The target is the bifunctional protein GlmU from Alphaproteobacteria.

Target sequence, possibly a single domain: MPDAVMLFAAGFGTRMGALTIDRPKPLIKVAGRALLDHALDLTRGIPTRVVNAHYHADQIVAHLHGTDVRVSVEQPEILDTGGGLRNALPLLGTVPVYTLNTDAIWKGPNPLDLLRAAWRPDQMDALLLCVPLERAIGRQGGGDFSLDAEGRLHRGGDLVYSGAQILRTEGLAQIPDPVFSLNRLWNAQADKGRLYGLPYPGQWCDVGRPEGIALAERMLDV

Starting minibinder sequence: MRPPTYHVRFYAEDPQGNLRLLAVINEEGDPDFDDFLERVRRFYERRYFRNPDFTFRVDLERIR

Backbone model:
Amino acid sequence: MPDAVMLFAAGFGTRMGALTIDRPKPLIKVAGRALLDHALDLTRGIPTRVVNAHYHADQIVAHLHGTDVRVSVEQPEILDTGGGLRNALPLLGTVPVYTLNTDAIWKGPNPLDLLRAAWRPDQMDALLLCVPLERAIGRQGGGDFSLDAEGRLHRGGDLVYSGAQILRTEGLAQIPDPVFSLNRLWNAQADKGRLYGLPYPGQWCDVGRPEGIALAERMLDV
Amino acid sequence: MRPPTYHVRFYAEDPQGNLRLLAVINEEGDPDFDDFLERVRRFYERRYFRNPDFTFRVDLERIR
């Protein structure tokens, strides 16, 4: 079972408009608490926790000062999710890892506990927790995946990737580009029939735009 | 008795002395501490291999 989690916090958050001029999106508050702190609460009990940073990285570093959370700083350029994860591997130390986006709010079962319970390392290189598009609060645009009868994910369809997964990282070394999304790795895993999905039964809200803050607060009943 | 805790910063330094922060950790100074720091340093050295003019610096501050 994974002993490490990568939290993604390096993005520019441009869809937040004025809210991210002077701060990174993970430090925007929902129900009085930073998005990053909501995500970190889900990771309690995991011994190794790494947050990446780029945009306003000094603020992420300061926010985490004195905690046991490690910070991977991406400079001079943002590395995207795949490049960022690869850059963080020496701090993560193990395979597989959890990864967790920091731009969603969750209500219900802990997503990482669900992933751990459903993880089948003999069958899977990745297990992605997904939300049906009709239940994806705050999501704009379409879904990311469809799920077949065996539980494998295929690109396109009405499932939204929630931002929580278990992922084997060995394939990252084979990608020559320094900047790339995890889609590169997922596509390779899917081609081998080893990319799996799991529906999330609880409530989930995307906080990608300012409107998502109020939606998430209503979802949390605060 | 608990071992001391260190706030550790990893930097790449260019020939002009400008520092680029690469990582921040808080870590206990247990017996594996020096080995861990060396593994992280070697990873960054390989990542910047094509830029031989960079050097790597690790700053430690005891915080407990």

Every structure and every effect on binding described here was predicted computationally, and none was measured.

## Variant 1: position 21

Changing L to A at position 21, in the binder's second strand, was predicted to be damaging. Alanine still rested against target V73, but the hydrogen bond from this position's backbone to target Q75 disappeared. A larger side chain may help hold this stretch of strand in place. The starting sequence remained the working design.

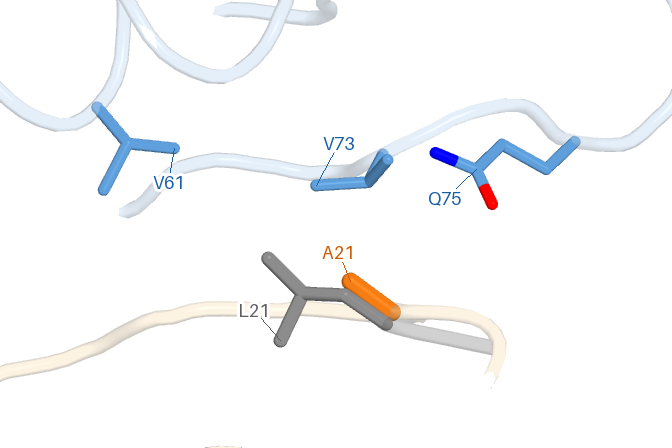
L to A at binder position 21, with the old side chain in gray, the new one in orange, and target V61, V73 and Q75 in blue. In every panel, a dashed line is a polar contact in that particular model; some don't hold up in repeat predictions, and the text doesn't count them.

## Variant 2: position 22

The neighboring mutation, L to I at position 22, was predicted to be damaging and was dropped. Both residues made a main-chain hydrogen bond with the backbone of target V73, so the contacts did not explain the preference for leucine.

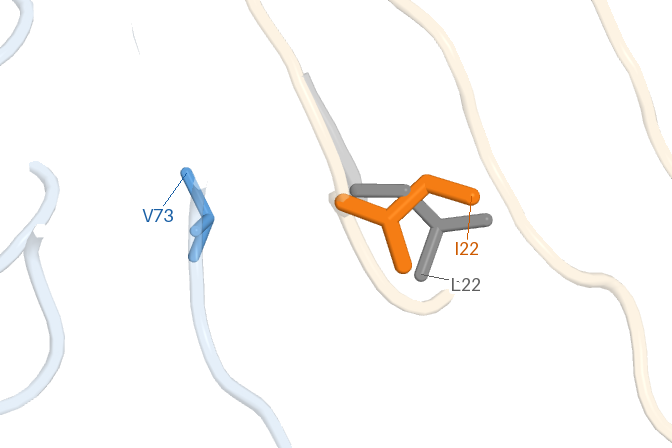
L to I at binder position 22, beside target V73.

## Variant 3: position 47

In the binder's helix, R to Y at position 47 was predicted to be damaging, so arginine stayed. It had lain against target N87 and hydrogen-bonded to it, whereas tyrosine found no lasting partner. Binder V40 also lost touch with target L91. The rigid ring probably could not reproduce the reach of the flexible arginine.

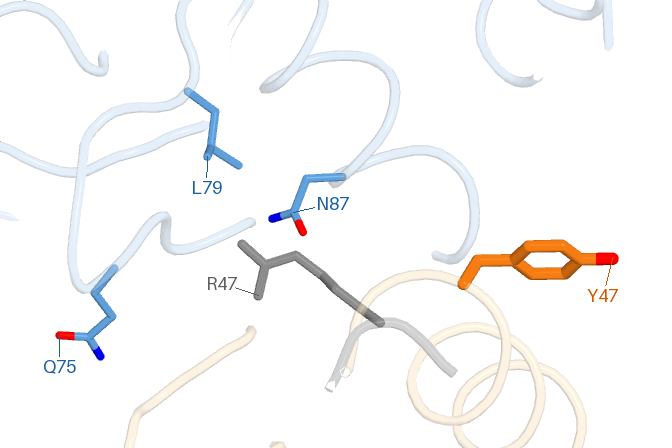
R to Y at binder position 47, with target Q75, L79 and N87.

## Variant 4: positions 22, 24 and 36

Together, L to K at position 22, V to K at position 24 and F to A at position 36 were predicted to be severely damaging, and none was kept. The binder could no longer be placed reliably on the target.

Previously, binder L22 and V24 had paired with the backbone of target V73 and V71, as neighboring strands do in a sheet. Binder V24 had also touched target V61, and F36 in the binder's helix had leaned on target R70. Losing these nonpolar side chains may have undermined the pairing, although no single mutation could be blamed.

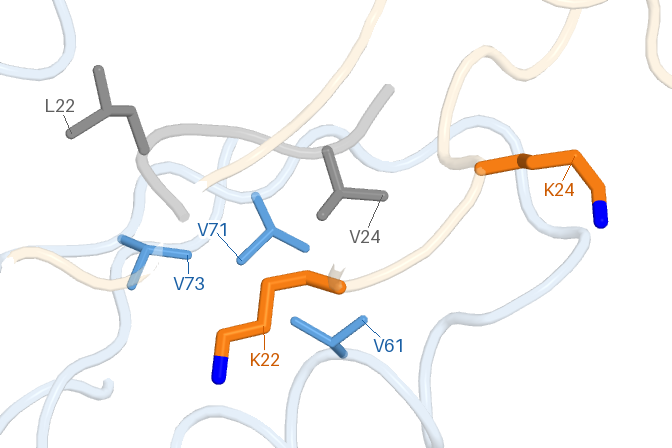
L to K at binder position 22 and V to K at position 24, overlaid on the earlier design's pose, with target V61, V71 and V73.

## Variant 5: position 7

H to S at position 7, in the first strand, was predicted to be tolerated. Histidine had only grazed target H65 and serine made no consistent contact, so there was apparently little to lose. The working design kept histidine.

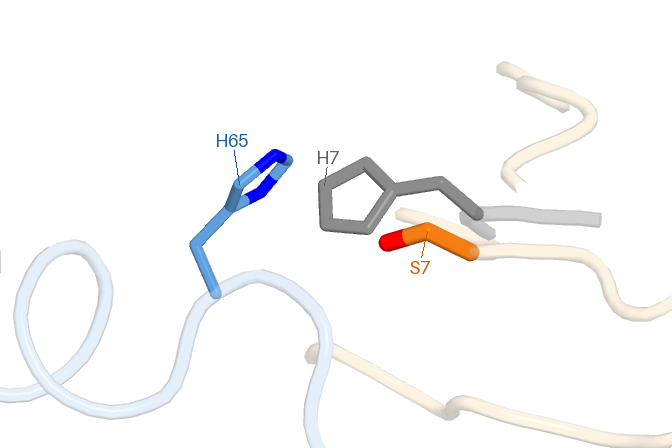
H to S at binder position 7, near target H65.

## Variant 6: position 40

The prediction for V to W at position 40 was damaging, and valine stayed. Tryptophan still met target L91 from the helix, but binder F36 lost its contact with target R70, as did binder F43 with target N87. The bulky indole may have displaced its helical neighbors.

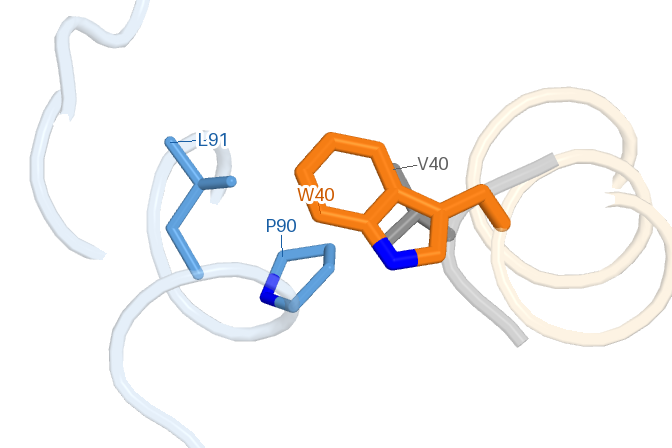
V to W at binder position 40, with target P90 and L91.

## Variant 7: position 27

E to Q at position 27, in the second strand, was predicted to be advantageous and entered the working design. A salt bridge with target R70 became a hydrogen bond, while binder V40 lost contact with target L91. These changes did not obviously explain the gain. One possibility is that a neutral amide sheds water more cheaply than a carboxylate while still engaging the arginine.

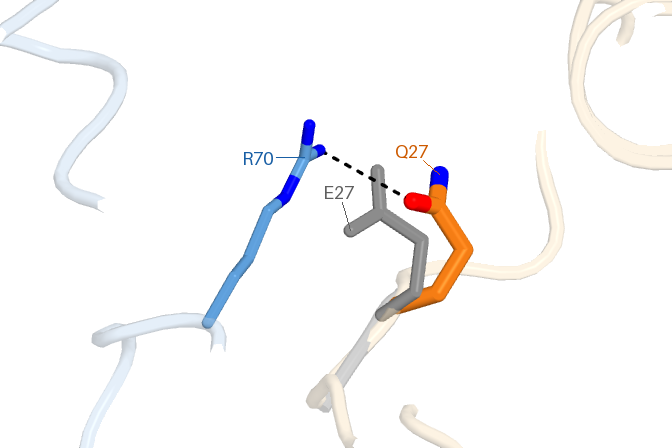
E to Q at binder position 27, beside target R70.

## Variant 8: position 43

Changing F to D at position 43, in the helix, was predicted to be tolerated, and the working design stayed as it was. Aspartate retained the contact with target P90 but gave up target N87, and binder Q27 lost its hydrogen bond to target R70. In possible compensation, binder H7 settled against target H65, while binder N26 touched target G66 and hydrogen-bonded to the backbone of target L64.

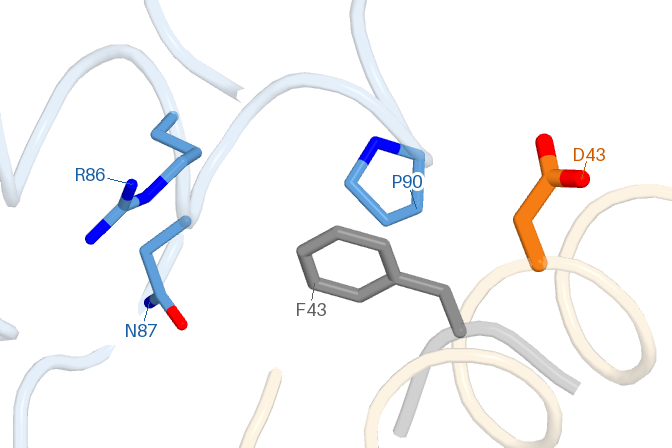
F to D at binder position 43, with target R86, N87 and P90.

## Variant 9: positions 7, 43 and 54

The combination of H to Y at position 7, F to D at position 43 and F to E at position 54 was predicted to be advantageous, and all three were carried forward. Tyrosine lay against target H65, which histidine had only brushed. Aspartate again touched target P90, and loop position 54 had no regular partner before or after.

Binder N26 gained contact with target G66, but binder L21, Q27 and R47 lost their hydrogen bonds to target Q75, R70 and N87, respectively. Since the aspartate alone had been neutral, the larger ring at position 7 was a plausible contributor, but its effect was not isolated.

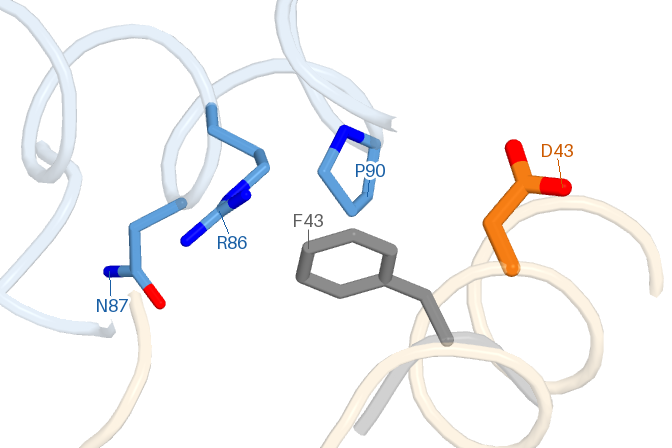
F to D at binder position 43, one of this variant's mutations, with target R86, N87 and P90.

## Variant 10: positions 23, 47 and 50

A to Y at position 23, R to W at position 47 and R to H at position 50 were jointly predicted to be tolerated, but were not adopted. In the second strand, alanine had touched only target L91, while tyrosine also reached target S72 and P90 and hydrogen-bonded to the backbone of target N87. Position 47, by then resting on target L89 and P90, exchanged the latter for target A173. Loop position 50 lost a faint contact with target P178. The added contacts brought no net predicted benefit.

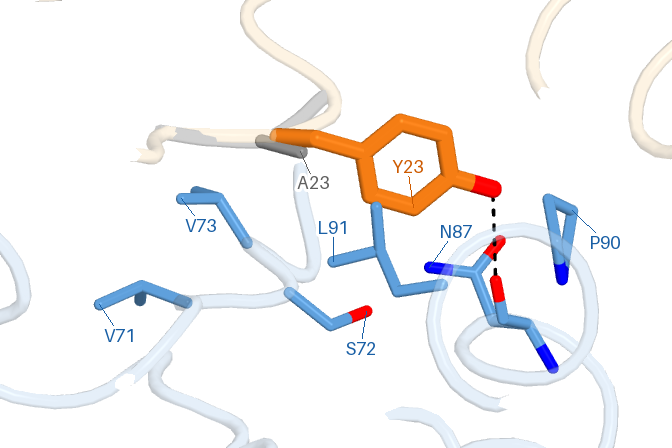
A to Y at binder position 23, with target residues including S72, N87, P90 and L91.

## Variant 11: position 48

On its own, Y to F at position 48 was predicted to be damaging and was set aside. This helix tyrosine had originally hydrogen-bonded to the backbone of target Q75, but had no stable target contact in the working design. Phenylalanine gained contacts with target R86 and N87, which left the setback unexplained.

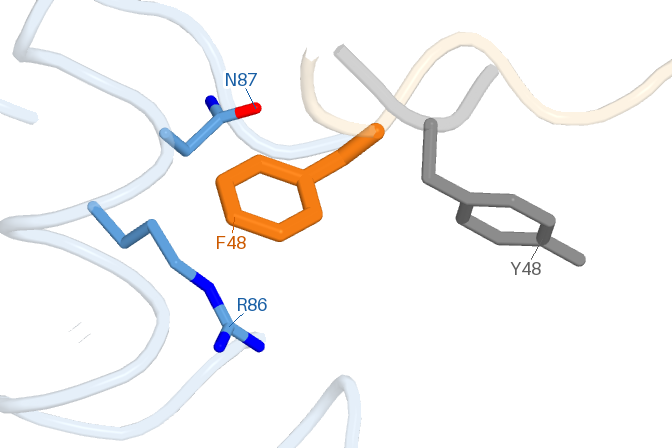
Y to F at binder position 48, with target R86 and N87.

## Variant 12: positions 5, 21 and 48

Combining T to V at position 5, L to T at position 21 and Y to F at position 48 was predicted to be advantageous, giving a new working design. Threonine 21 kept the contact with target V73, and its backbone regained the hydrogen bond to target Q75. Binder F48 lay against target N87 and P90, while position 5, in the first strand, remained without a steady partner.

Valine and threonine are beta-branched residues that favor strands, so they may have steadied the binder's sheet. Because the phenylalanine alone had been damaging, the gain presumably depended on one or both of its companions.

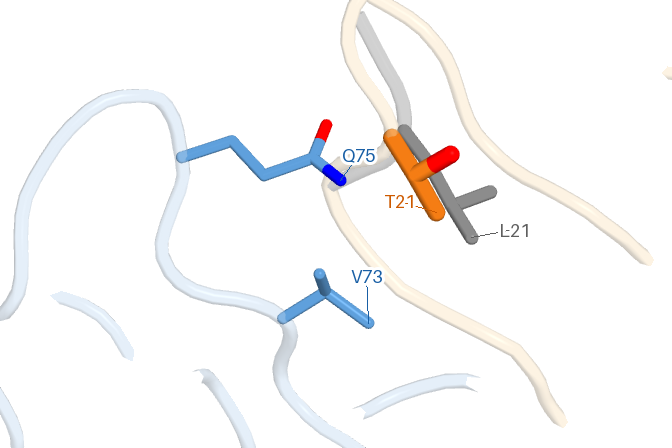
L to T at binder position 21, with target V73 and Q75.

## Variant 13: position 3

Near the binder's N terminus, P to L at position 3 was predicted to be advantageous and was kept. Neither residue engaged the target consistently from this loop, so the contacts offered no explanation.

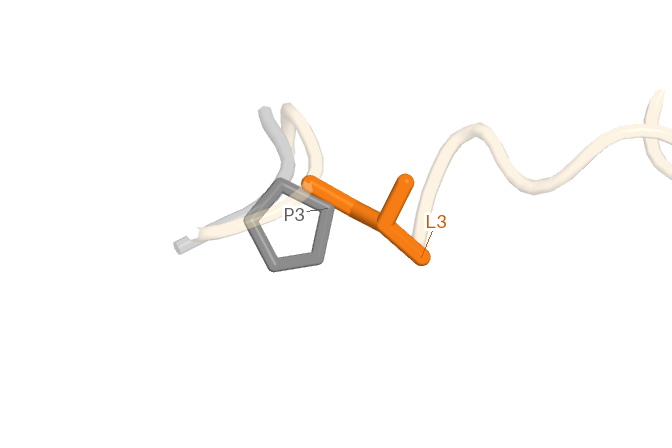
P to L at binder position 3, with no target residue near enough to be drawn.

## Variant 14: position 27

A severely damaging effect was predicted for Q to V at position 27, and glutamine stayed. In the working design, glutamine was again hydrogen-bonded to target R70, whereas the short, nonpolar valine made no lasting contact. Binder N26 also lost its bond to the backbone of target L64, and binder R47 came close to the likewise positive target R86. Together with the glutamate result, this suggested that the site suits a longer polar side chain.

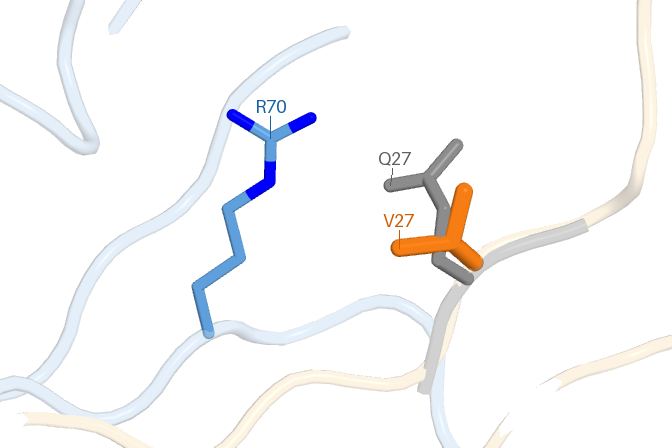
Q to V at binder position 27, beside target R70.

## Variant 15: positions 21, 43 and 47

T to L at position 21, D to Y at position 43 and R to L at position 47 were predicted to be severely damaging as a set and were discarded. Leucine 21 still touched target V73, but its backbone lost the bond to target Q75. Tyrosine 43 reached target L89 as well as P90, while position 47 lost its hold on target P90.

Elsewhere, binder V40 gained contact with target P90, and binder N26 lost its bond to the backbone of target L64. The extra packing may not have made up for the lost interactions, but the mutations' separate effects were unknown.

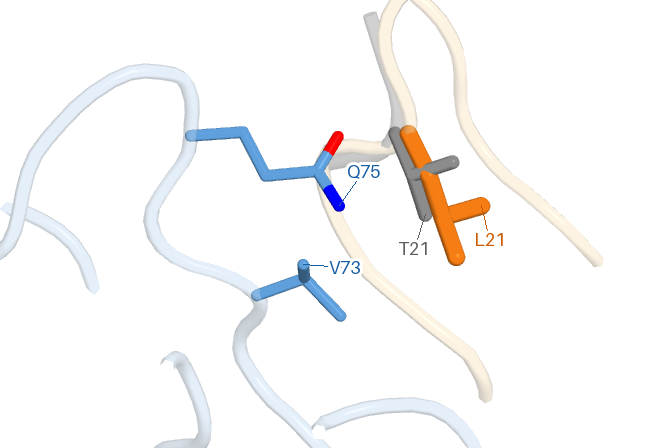
T to L at binder position 21, with target V73 and Q75.

## What the predictions favored

The best design was variant 13, which had a confidently modelled interface and was predicted to bind far better than the start. It carried the new residues L3, V5, Y7, T21, Q27, D43, F48 and E54.

Final sequence: MRLPVYYVRFYAEDPQGNLRTLAVINQEGDPDFDDFLERVRRDYERRFFRNPDETFRVDLERIR

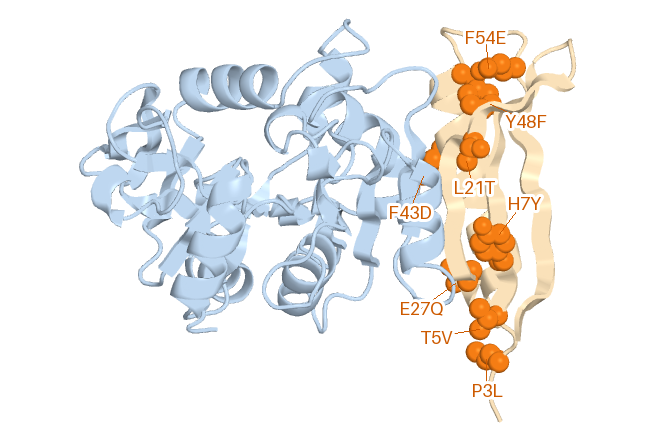
The whole final complex, with the target in pale blue, the binder in pale orange and the side chains that differ from the start as orange spheres.

The predictions favored a binder strand paired with target V71 and V73 through the backbones of binder V24 and L22. Nonpolar side chains supported this pairing, with binder A23, V24 and I25 against target L91, V61 and R70, respectively. Polar residues flanked it: binder T21 bonded through its backbone to target Q75, and binder N26 bonded to the target backbone at L64, G66 and T67. Facing target R70, binder position 27 did best with glutamine, less well with glutamate and poorly with valine.

Around that strand, the favored design placed aromatic binder residues Y7 and F36 against target H65 and R70, and gathered binder D43, Y44 and R47 around target P90. Position 43 did not need a ring, and every improved variant retained arginine at 47.

The predictions argued against alanine at binder position 21, isoleucine at 22, tryptophan at 40 and tyrosine at 47. They weighed heavily against lysines at 22 and 24 combined with alanine at 36, and against making positions 21, 43 and 47 more hydrophobic together.